# A nanobody against a FlgN family protein

The target is a FlgN family protein from Desulfurobacterium thermolithotrophum.

Target sequence: MDVIKVLENFKSLLIKEKSLLIKGVIDEETTNELSQLEKKKLDILSELSQLDVKALKQYSSLLREIEQLNKEIESLILNNLHFIESILKEIFPERETVYGSDGKNLGEVSIFNRKI

Starting nanobody, numbered sequentially: QVQLQESGGGLVQAGGSLRLSCAASGSNFRLSTMGWYRQAPGKQRELLASIGIYGKTEYADSVKDRFTISRDNAKNTVYLQINSLKPEDTAVYYCNSKYDPLFGPVEEYWGQGTQVTVSS

This is the structural model for those sequences.
Amino acid sequence: MDVIKVLENFKSLLIKEKSLLIKGVIDEETTNELSQLEKKKLDILSELSQLDVKALKQYSSLLREIEQLNKEIESLILNNLHFIESILKEIFPERETVYGSDGKNLGEVSIFNRKI
Amino acid sequence: QVQLQESGGGLVQAGGSLRLSCAASGSNFRLSTMGWYRQAPGKQRELLASIGIYGKTEYADSVKDRFTISRDNAKNTVYLQINSLKPEDTAVYYCNSKYDPLFGPVEEYWGQGTQVTVSS
């Protein structure tokens, strides 16, 4: 096992997952891609679980980056969906769908910039 | 912590349908894989369906053409639509939640179950 290659691959998966969540596109293709990323992350975690903790300590900086990316992803899942739902209910009552009628997203950038 | 409450069970004739609901309270529902299991008298609990945090579904072969799992993250609720019911589907149906954090132990929770009884 080449530990640094495995960790860099893990980091790249998290960067990709984060970018998909920031875009906020909800369709079958994106859902499948996110689900595939989840599976790949679990596979990497299974590989890493076979290592002695001492073997991982030399990569502490990279592990901290990975941990931070994961925390950002969890925050996006918990807060972004809730925030979007709150905004839609405030502006557009449940009986109306304004952004759906013109096919326009509410603006991934504007909503996420408020959170960021 | 997560608390799970199932509803929607009952007595139904063979060929009928039921929609089971599982309302979750507590944190991390959106980060959890949700599942439905059942246990008939004298048998082991078996996984029927699961739905991931991004909505990917998986089904046991015995039910995949009759059962449909779904989730509503706004209501913290997971559903199981069970169609074309057979007497062998008679069991207690359980909701399950699993949160698998990157750097920590798996957090798993179960509901109390709801009885489904299918008469011939």

All structures, and all verdicts on whether binding improves, worsens or holds, are computed rather than measured.

## Aromatic and aliphatic contacts

Problem: What does p.Tyr54Ile do in the starting nanobody's CDR2?

Solution: Predicted affinity falls sharply. Tyr54 hydrogen-bonds to target Glu17 and packs against it, Leu21, Leu34 and Ile77. Isoleucine offers neither ring nor hydroxyl, and the mutant cannot be placed reliably. The starting sequence remains the working design.

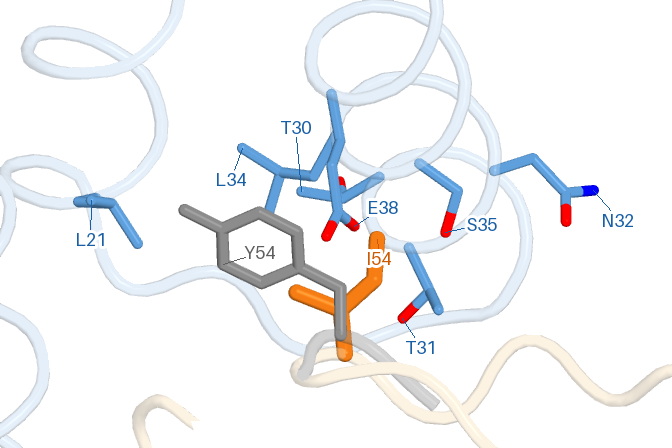
p.Tyr54Ile overlaid on the earlier pose near Leu21 and Leu34, with the old side chain gray, the new orange and target residues blue. Each close-up shows one of several predicted models, with close polar atoms joined by dashes; the description keeps to bonds found in a majority of the models.

Problem: How does p.Tyr54His fare with p.Asp100Glu in CDR3?

Solution: The predicted effect is strongly negative, and the binding mode becomes uncertain. Histidine may be too short to reach target Glu17, while Asp100 only grazes target Leu42 beforehand. Neither mutation is isolated here.

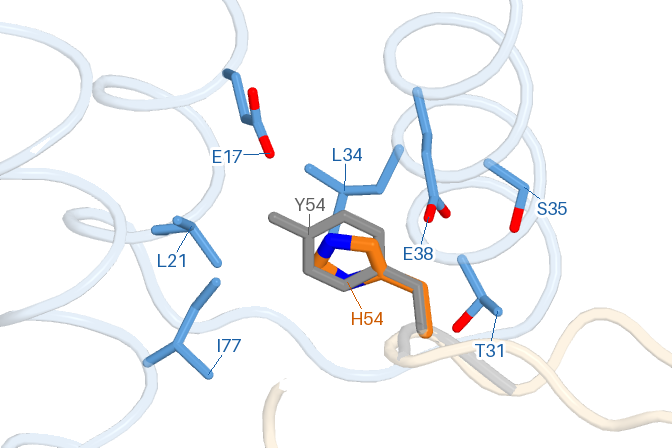
p.Tyr54His on the earlier pose, near target Glu17 and Leu21.

Problem: What follows from p.Leu31Ile in CDR1 plus p.Phe103Trp in CDR3?

Solution: This mutant is expected to be a weaker binder. Ile31 keeps leucine's contacts with target Ile77 and Leu78 but loses Glu74. Trp103 adds target Leu63 to Glu67, yet the nanobody shifts and its Tyr54 leaves target Leu21. The losses may outweigh the gain.

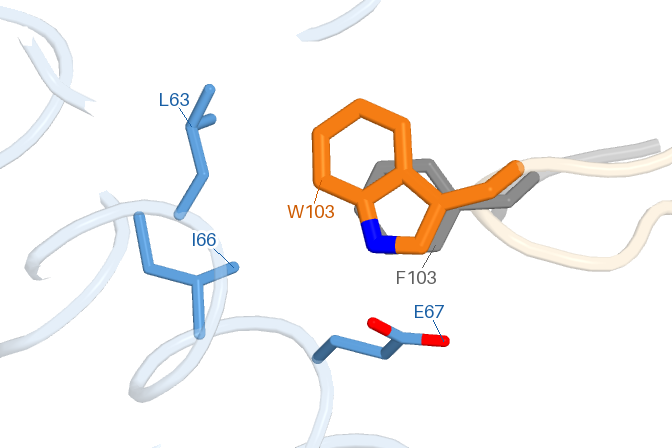
p.Phe103Trp beside target Leu63, Ile66 and Glu67.

Problem: What happens with p.Tyr54Asn?

Solution: It is predicted to destabilize the complex severely, leaving no trustworthy pose. Asparagine can donate hydrogen bonds but probably lacks the reach to span target Glu17 and the neighbouring leucines.

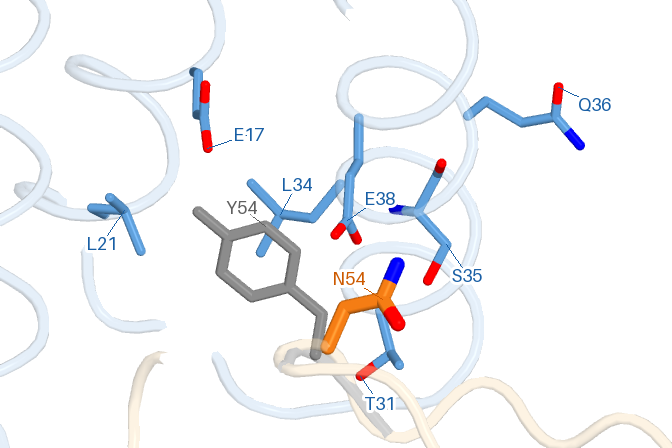
p.Tyr54Asn on the earlier pose, near target Glu17, Leu21 and Leu34.

Problem: Next door, what does p.Ile53Tyr do?

Solution: It is predicted to be highly damaging. Ile53 rests against target Glu38, where a large ring may not fit, though no dependable pose emerges to confirm this.

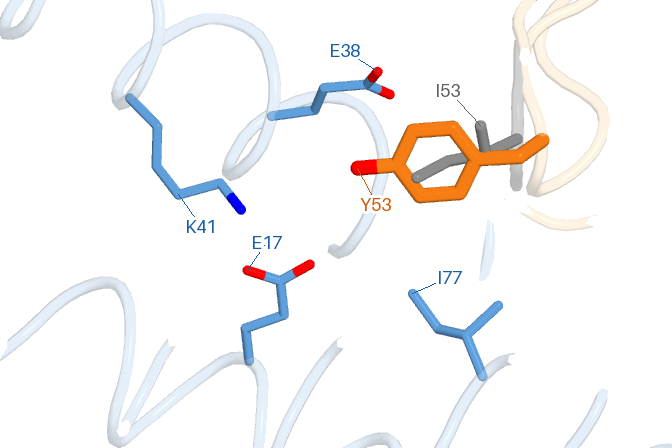
p.Ile53Tyr on the earlier pose, near target Glu38 and Lys41.

Problem: How do p.Arg30Ile and p.Leu102Pro act together?

Solution: Predicted affinity drops steeply, with no convincing placement. CDR1's Arg30 only brushes target Ile77, Leu78 and Leu81, whereas CDR3's Leu102 packs against target Phe10, Leu45 and Asn70. Proline could disrupt that packing and bend the loop, but either mutation may contribute.

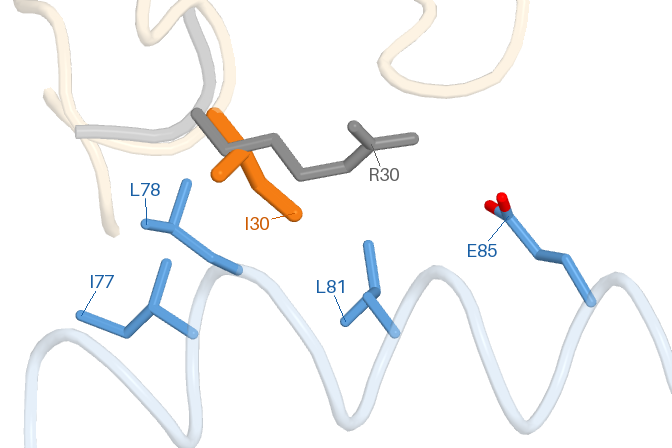
p.Arg30Ile on the earlier pose, near target Ile77, Leu78 and Leu81.

## Along the three loops

Problem: What does reversing a CDR3 charge with p.Asp100Arg do?

Solution: The predicted effect is positive, and this mutant becomes the working design. The pose shifts, but both side chains merely skim target Leu42, so the contacts do not explain the gain. Removing a negative charge near a glutamate-rich surface may help.

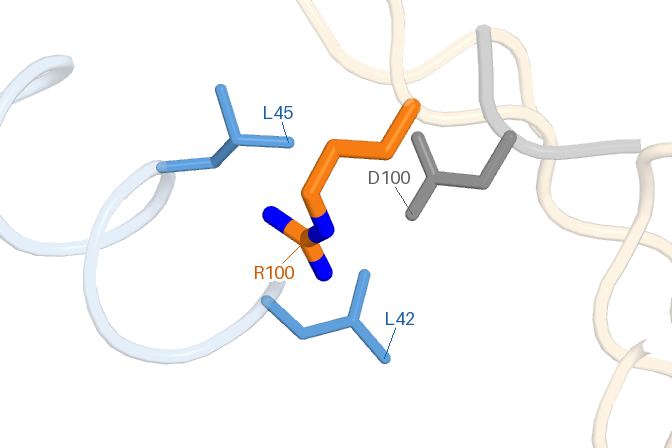
p.Asp100Arg beside target Leu42 and Leu45.

Problem: How does p.Leu31Ser compare with the working design?

Solution: A weaker binder is expected. Leucine covers target Glu74, Ile77 and Leu78, while small, polar serine just grazes Glu74. The nanobody moves, and its Tyr99 stops packing against Glu74 too. This patch appears to favor hydrophobic bulk.

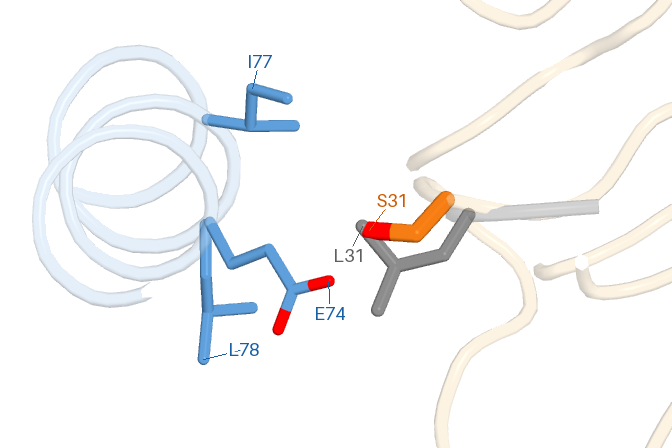
p.Leu31Ser facing target Glu74, Ile77 and Leu78.

Problem: What comes of shortening a side chain with p.Ile53Val?

Solution: It is predicted to be tolerated, without displacing the working design. Ile53's packing and backbone hydrogen bond with target Glu38 give way to valine's contact with target Ile77. In the shifted pose, nanobody Tyr54 and Tyr99 lose packing against Glu38 and Glu74 respectively, at no evident cost.

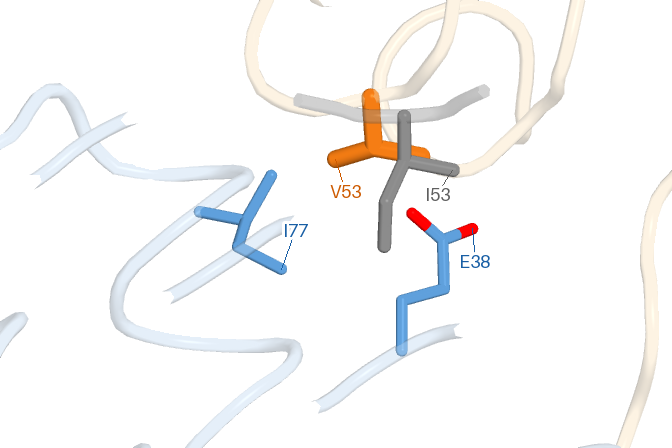
p.Ile53Val with target Glu38 and Ile77.

Problem: What do p.Lys56Gly and p.Thr57Lys do in CDR2?

Solution: Together they are predicted to be advantageous, and both enter the working design. Lys56 packs against target Ser35; after a shift in pose, Gly56 hydrogen-bonds to it through the backbone. Glycine may allow a closer approach. Position 57 has no lasting contact either way, but the credit cannot be divided.

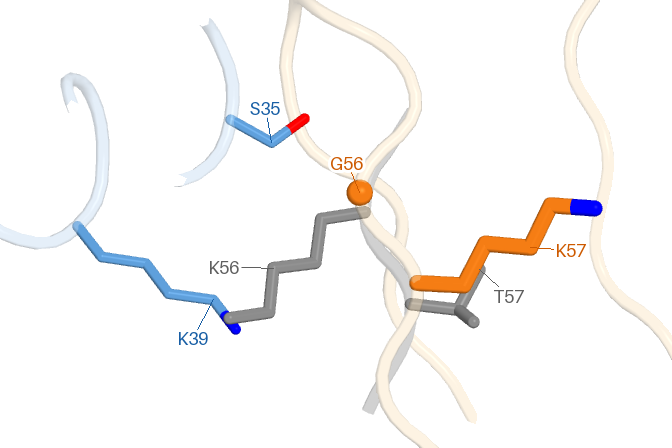
p.Lys56Gly and p.Thr57Lys near target Ser35 and Lys39.

## The CDR2 and CDR3 faces

Problem: What is the effect of p.Tyr54Ala with p.Leu102Gln?

Solution: The pair is predicted to destabilize the complex greatly, and no reliable pose is found. Alanine removes the Tyr54 ring, which now also touches target Ser35. Glutamine puts a polar group where Leu102 meets target Phe10, Ile66, Glu67 and Asn70. Either could be costly.

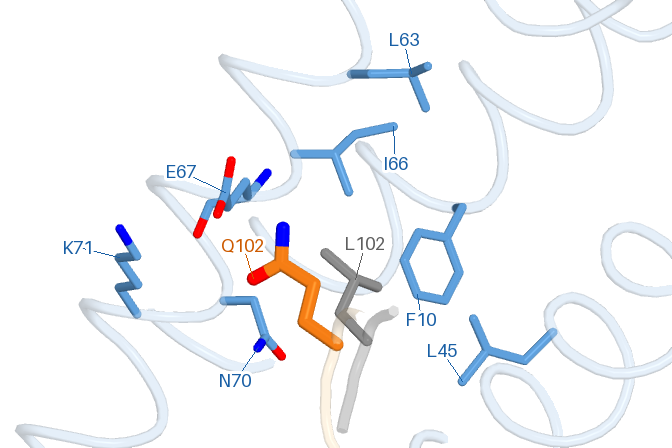
p.Leu102Gln on the earlier pose, near target Phe10, Ile66 and Asn70.

Problem: How does the combination of p.Glu58Asp and p.Val106Pro fare?

Solution: Predicted affinity holds about level, and the working design stays. Aspartate preserves Glu58's charge and its salt bridge to target Lys39. Neither valine nor proline at CDR3 position 106 steadily touches the target.

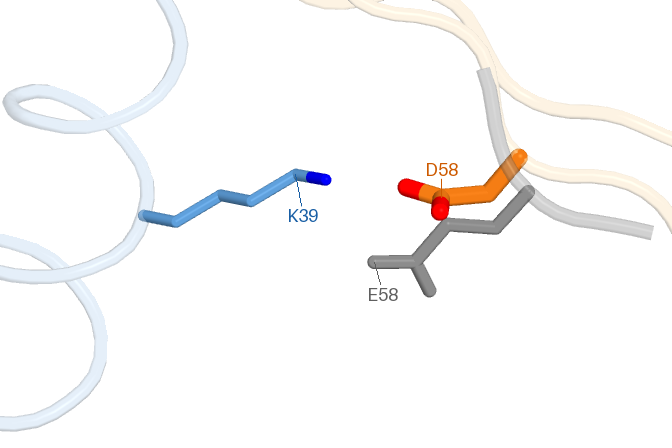
p.Glu58Asp opposite target Lys39.

Problem: What happens on adding rings with p.Gly52Tyr and p.Leu102Tyr?

Solution: The predicted effect is negative. Gly52 scarcely meets target Glu38, whereas Tyr52 packs against it, Leu42 and the target's own Tyr99. Tyr102 keeps target Phe10 and Asn70, trades Ile66 and Glu67 for Leu14 and Leu45, and forms backbone hydrogen bonds with Ile111 and Phe112. As the pose shifts, nanobody Arg30 gains target Leu78 and Phe103 gains target Phe112. These additions do not explain the decline, and show that more contact need not mean better predicted binding.

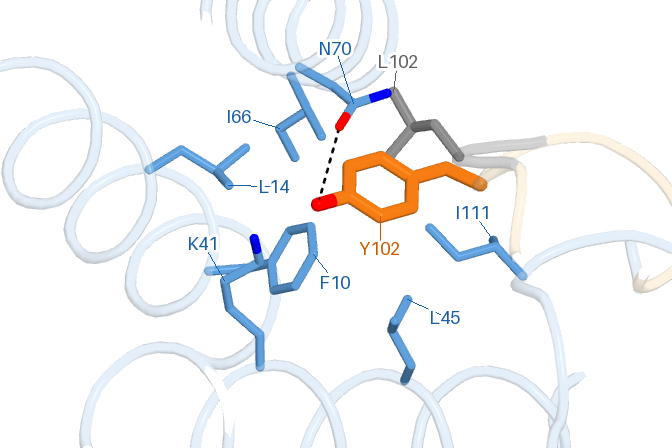
p.Leu102Tyr near target Phe10, Leu14 and Leu45, with the old binder laid onto the new pose.

Problem: What does p.Glu58Asp do alone?

Solution: Its predicted effect is neutral, and it is not adopted. This time the shorter acid only brushes target Lys39, suggesting that the salt bridge contributes little.

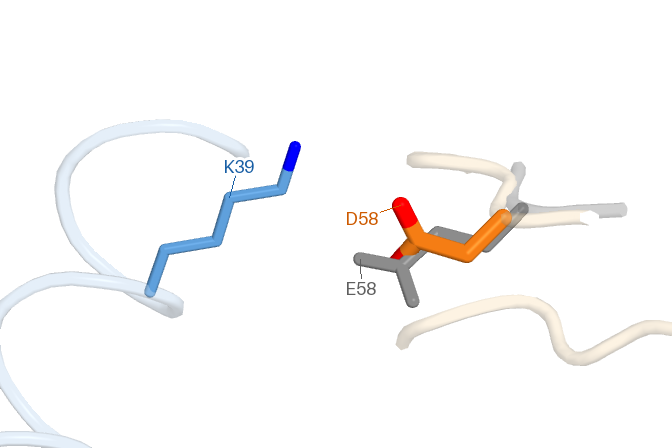
p.Glu58Asp beside target Lys39.

Problem: How does p.Tyr54Leu perform?

Solution: The mutant is expected to be a much weaker binder and has no credible pose. Leucine is hydrophobic like target Leu21, Leu34 and Ile77, but lacks a flat ring and cannot hydrogen-bond to Glu17. Hydrophobicity alone seems insufficient.

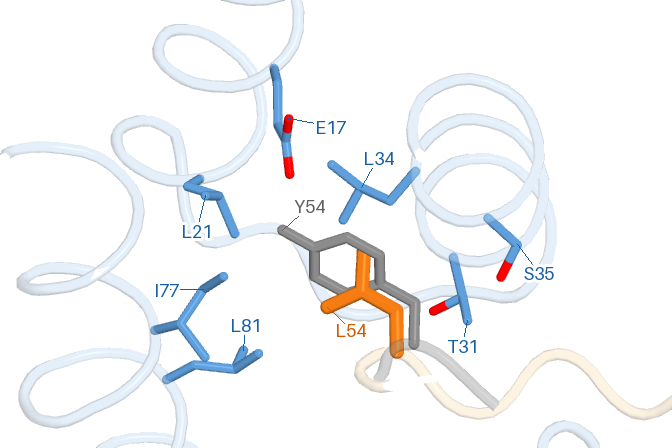
p.Tyr54Leu among target Glu17, Leu21, Leu34 and Ile77.

Problem: What results from p.Ile53Glu with p.Tyr54Gln?

Solution: Predicted affinity falls heavily, and the placement is unresolved. Glu53 could repel target Glu38, to which Ile53's backbone hydrogen-bonds, while glutamine forfeits tyrosine's ring packing. Their shares are unknown.

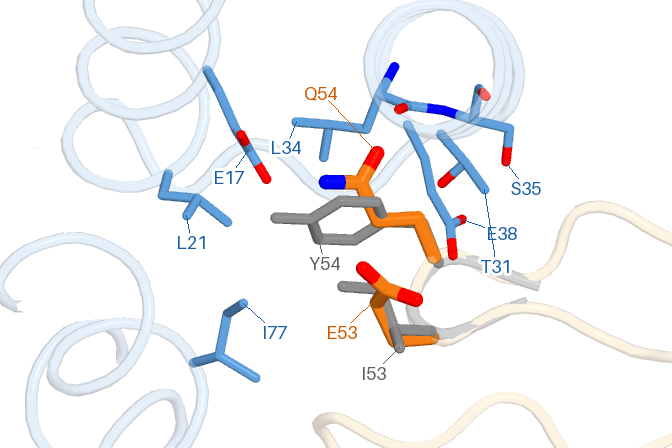
p.Ile53Glu and p.Tyr54Gln on the earlier pose, near target Glu17, Leu34 and Glu38.

Problem: How do p.Asn28Lys in CDR1 and p.Arg100Leu combine?

Solution: They are predicted to be tolerated, and neither is carried forward. The pose shifts, and Lys28 loses asparagine's faint contact with target Leu78. Leu100 packs against target Leu42, as Arg100 now does, so a positive charge at position 100 may be dispensable.

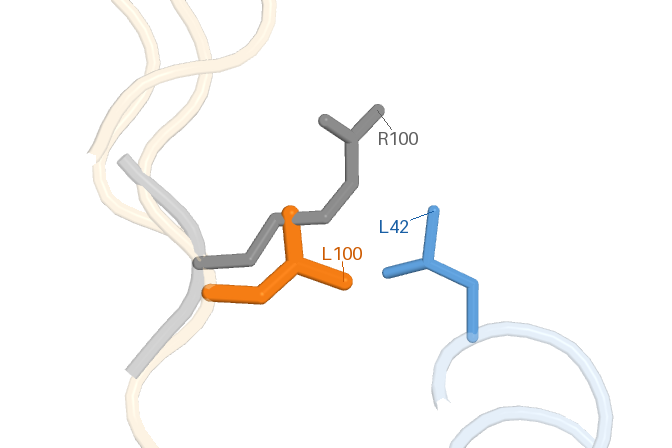
p.Arg100Leu beside target Leu42.

Problem: What do p.Tyr54Phe and p.Tyr99Arg do together?

Solution: The predicted effect is strongly negative. In a shifted pose, Phe54 keeps most of the ring packing, adds target Glu38 and hydrogen-bonds to Ser35 through its backbone, but loses the hydrogen bond to Glu17. In CDR3, Arg99 replaces tyrosine's hydrogen bond and packing at target Glu74 with a salt bridge. The missing hydroxyl at 54 may matter, though Arg99 could equally be responsible.

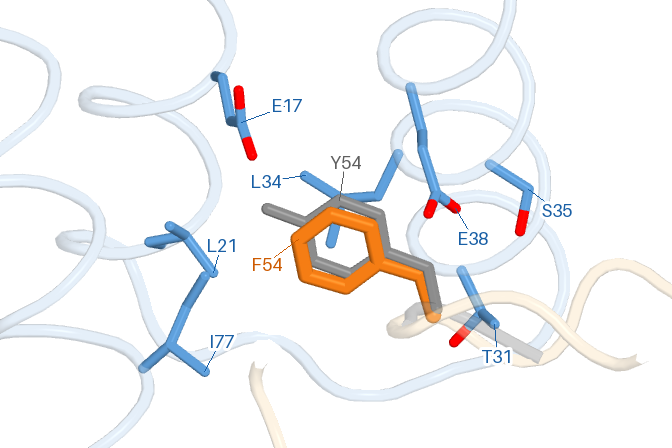
p.Tyr54Phe near target Glu17, Leu21 and Leu34, with the old binder laid onto the new pose.

Problem: What does p.Ile53Val do now that Gly56 and Lys57 are present?

Solution: Predicted affinity is again about unchanged, and Ile53 stays. Valine retains the backbone hydrogen bond to target Glu38 and packs against Glu38 and Ile77. Either compact, branched side chain appears to fit.

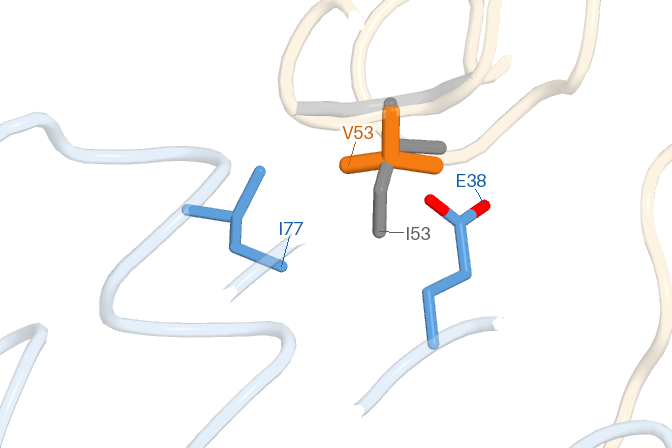
p.Ile53Val near target Glu38 and Ile77.

## The whole interface

The best design carries p.Lys56Gly, p.Thr57Lys and p.Asp100Arg. It is expected to be a much stronger binder than the starting nanobody, although its modelled interface is only moderately confident.

Final sequence: QVQLQESGGGLVQAGGSLRLSCAASGSNFRLSTMGWYRQAPGKQRELLASIGIYGGKEYADSVKDRFTISRDNAKNTVYLQINSLKPEDTAVYYCNSKYRPLFGPVEEYWGQGTQVTVSS

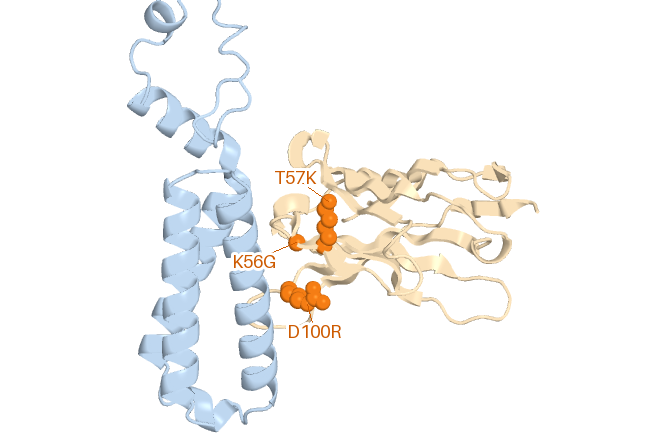
The final complex, with the target pale blue, the nanobody pale orange and changed side chains as orange spheres.

The predictions favor, above all, tyrosine at nanobody position 54, its ring against target Leu21, Leu34 and Ile77 and its hydroxyl reaching Glu17. Every mutant lacking it fares far worse. Beside it they favor isoleucine or valine at 53, and Gly56 with Lys57, bringing the backbone to target Ser35.

Elsewhere, the preferred design keeps Leu31 on target Ile77 and Leu78, Tyr99 on Glu74, Leu102 on Phe10 and Ile66, and Phe103 on Leu63 and Glu67, although the last three are only ever changed in pairs with other positions. Position 100 does better with arginine than aspartate and appears to accept leucine, while 58 takes either acid.

The predictions argue against a large ring at 53, a small polar residue at 31, and added bulk at 52 and 102 together, even when that bulk creates new contacts.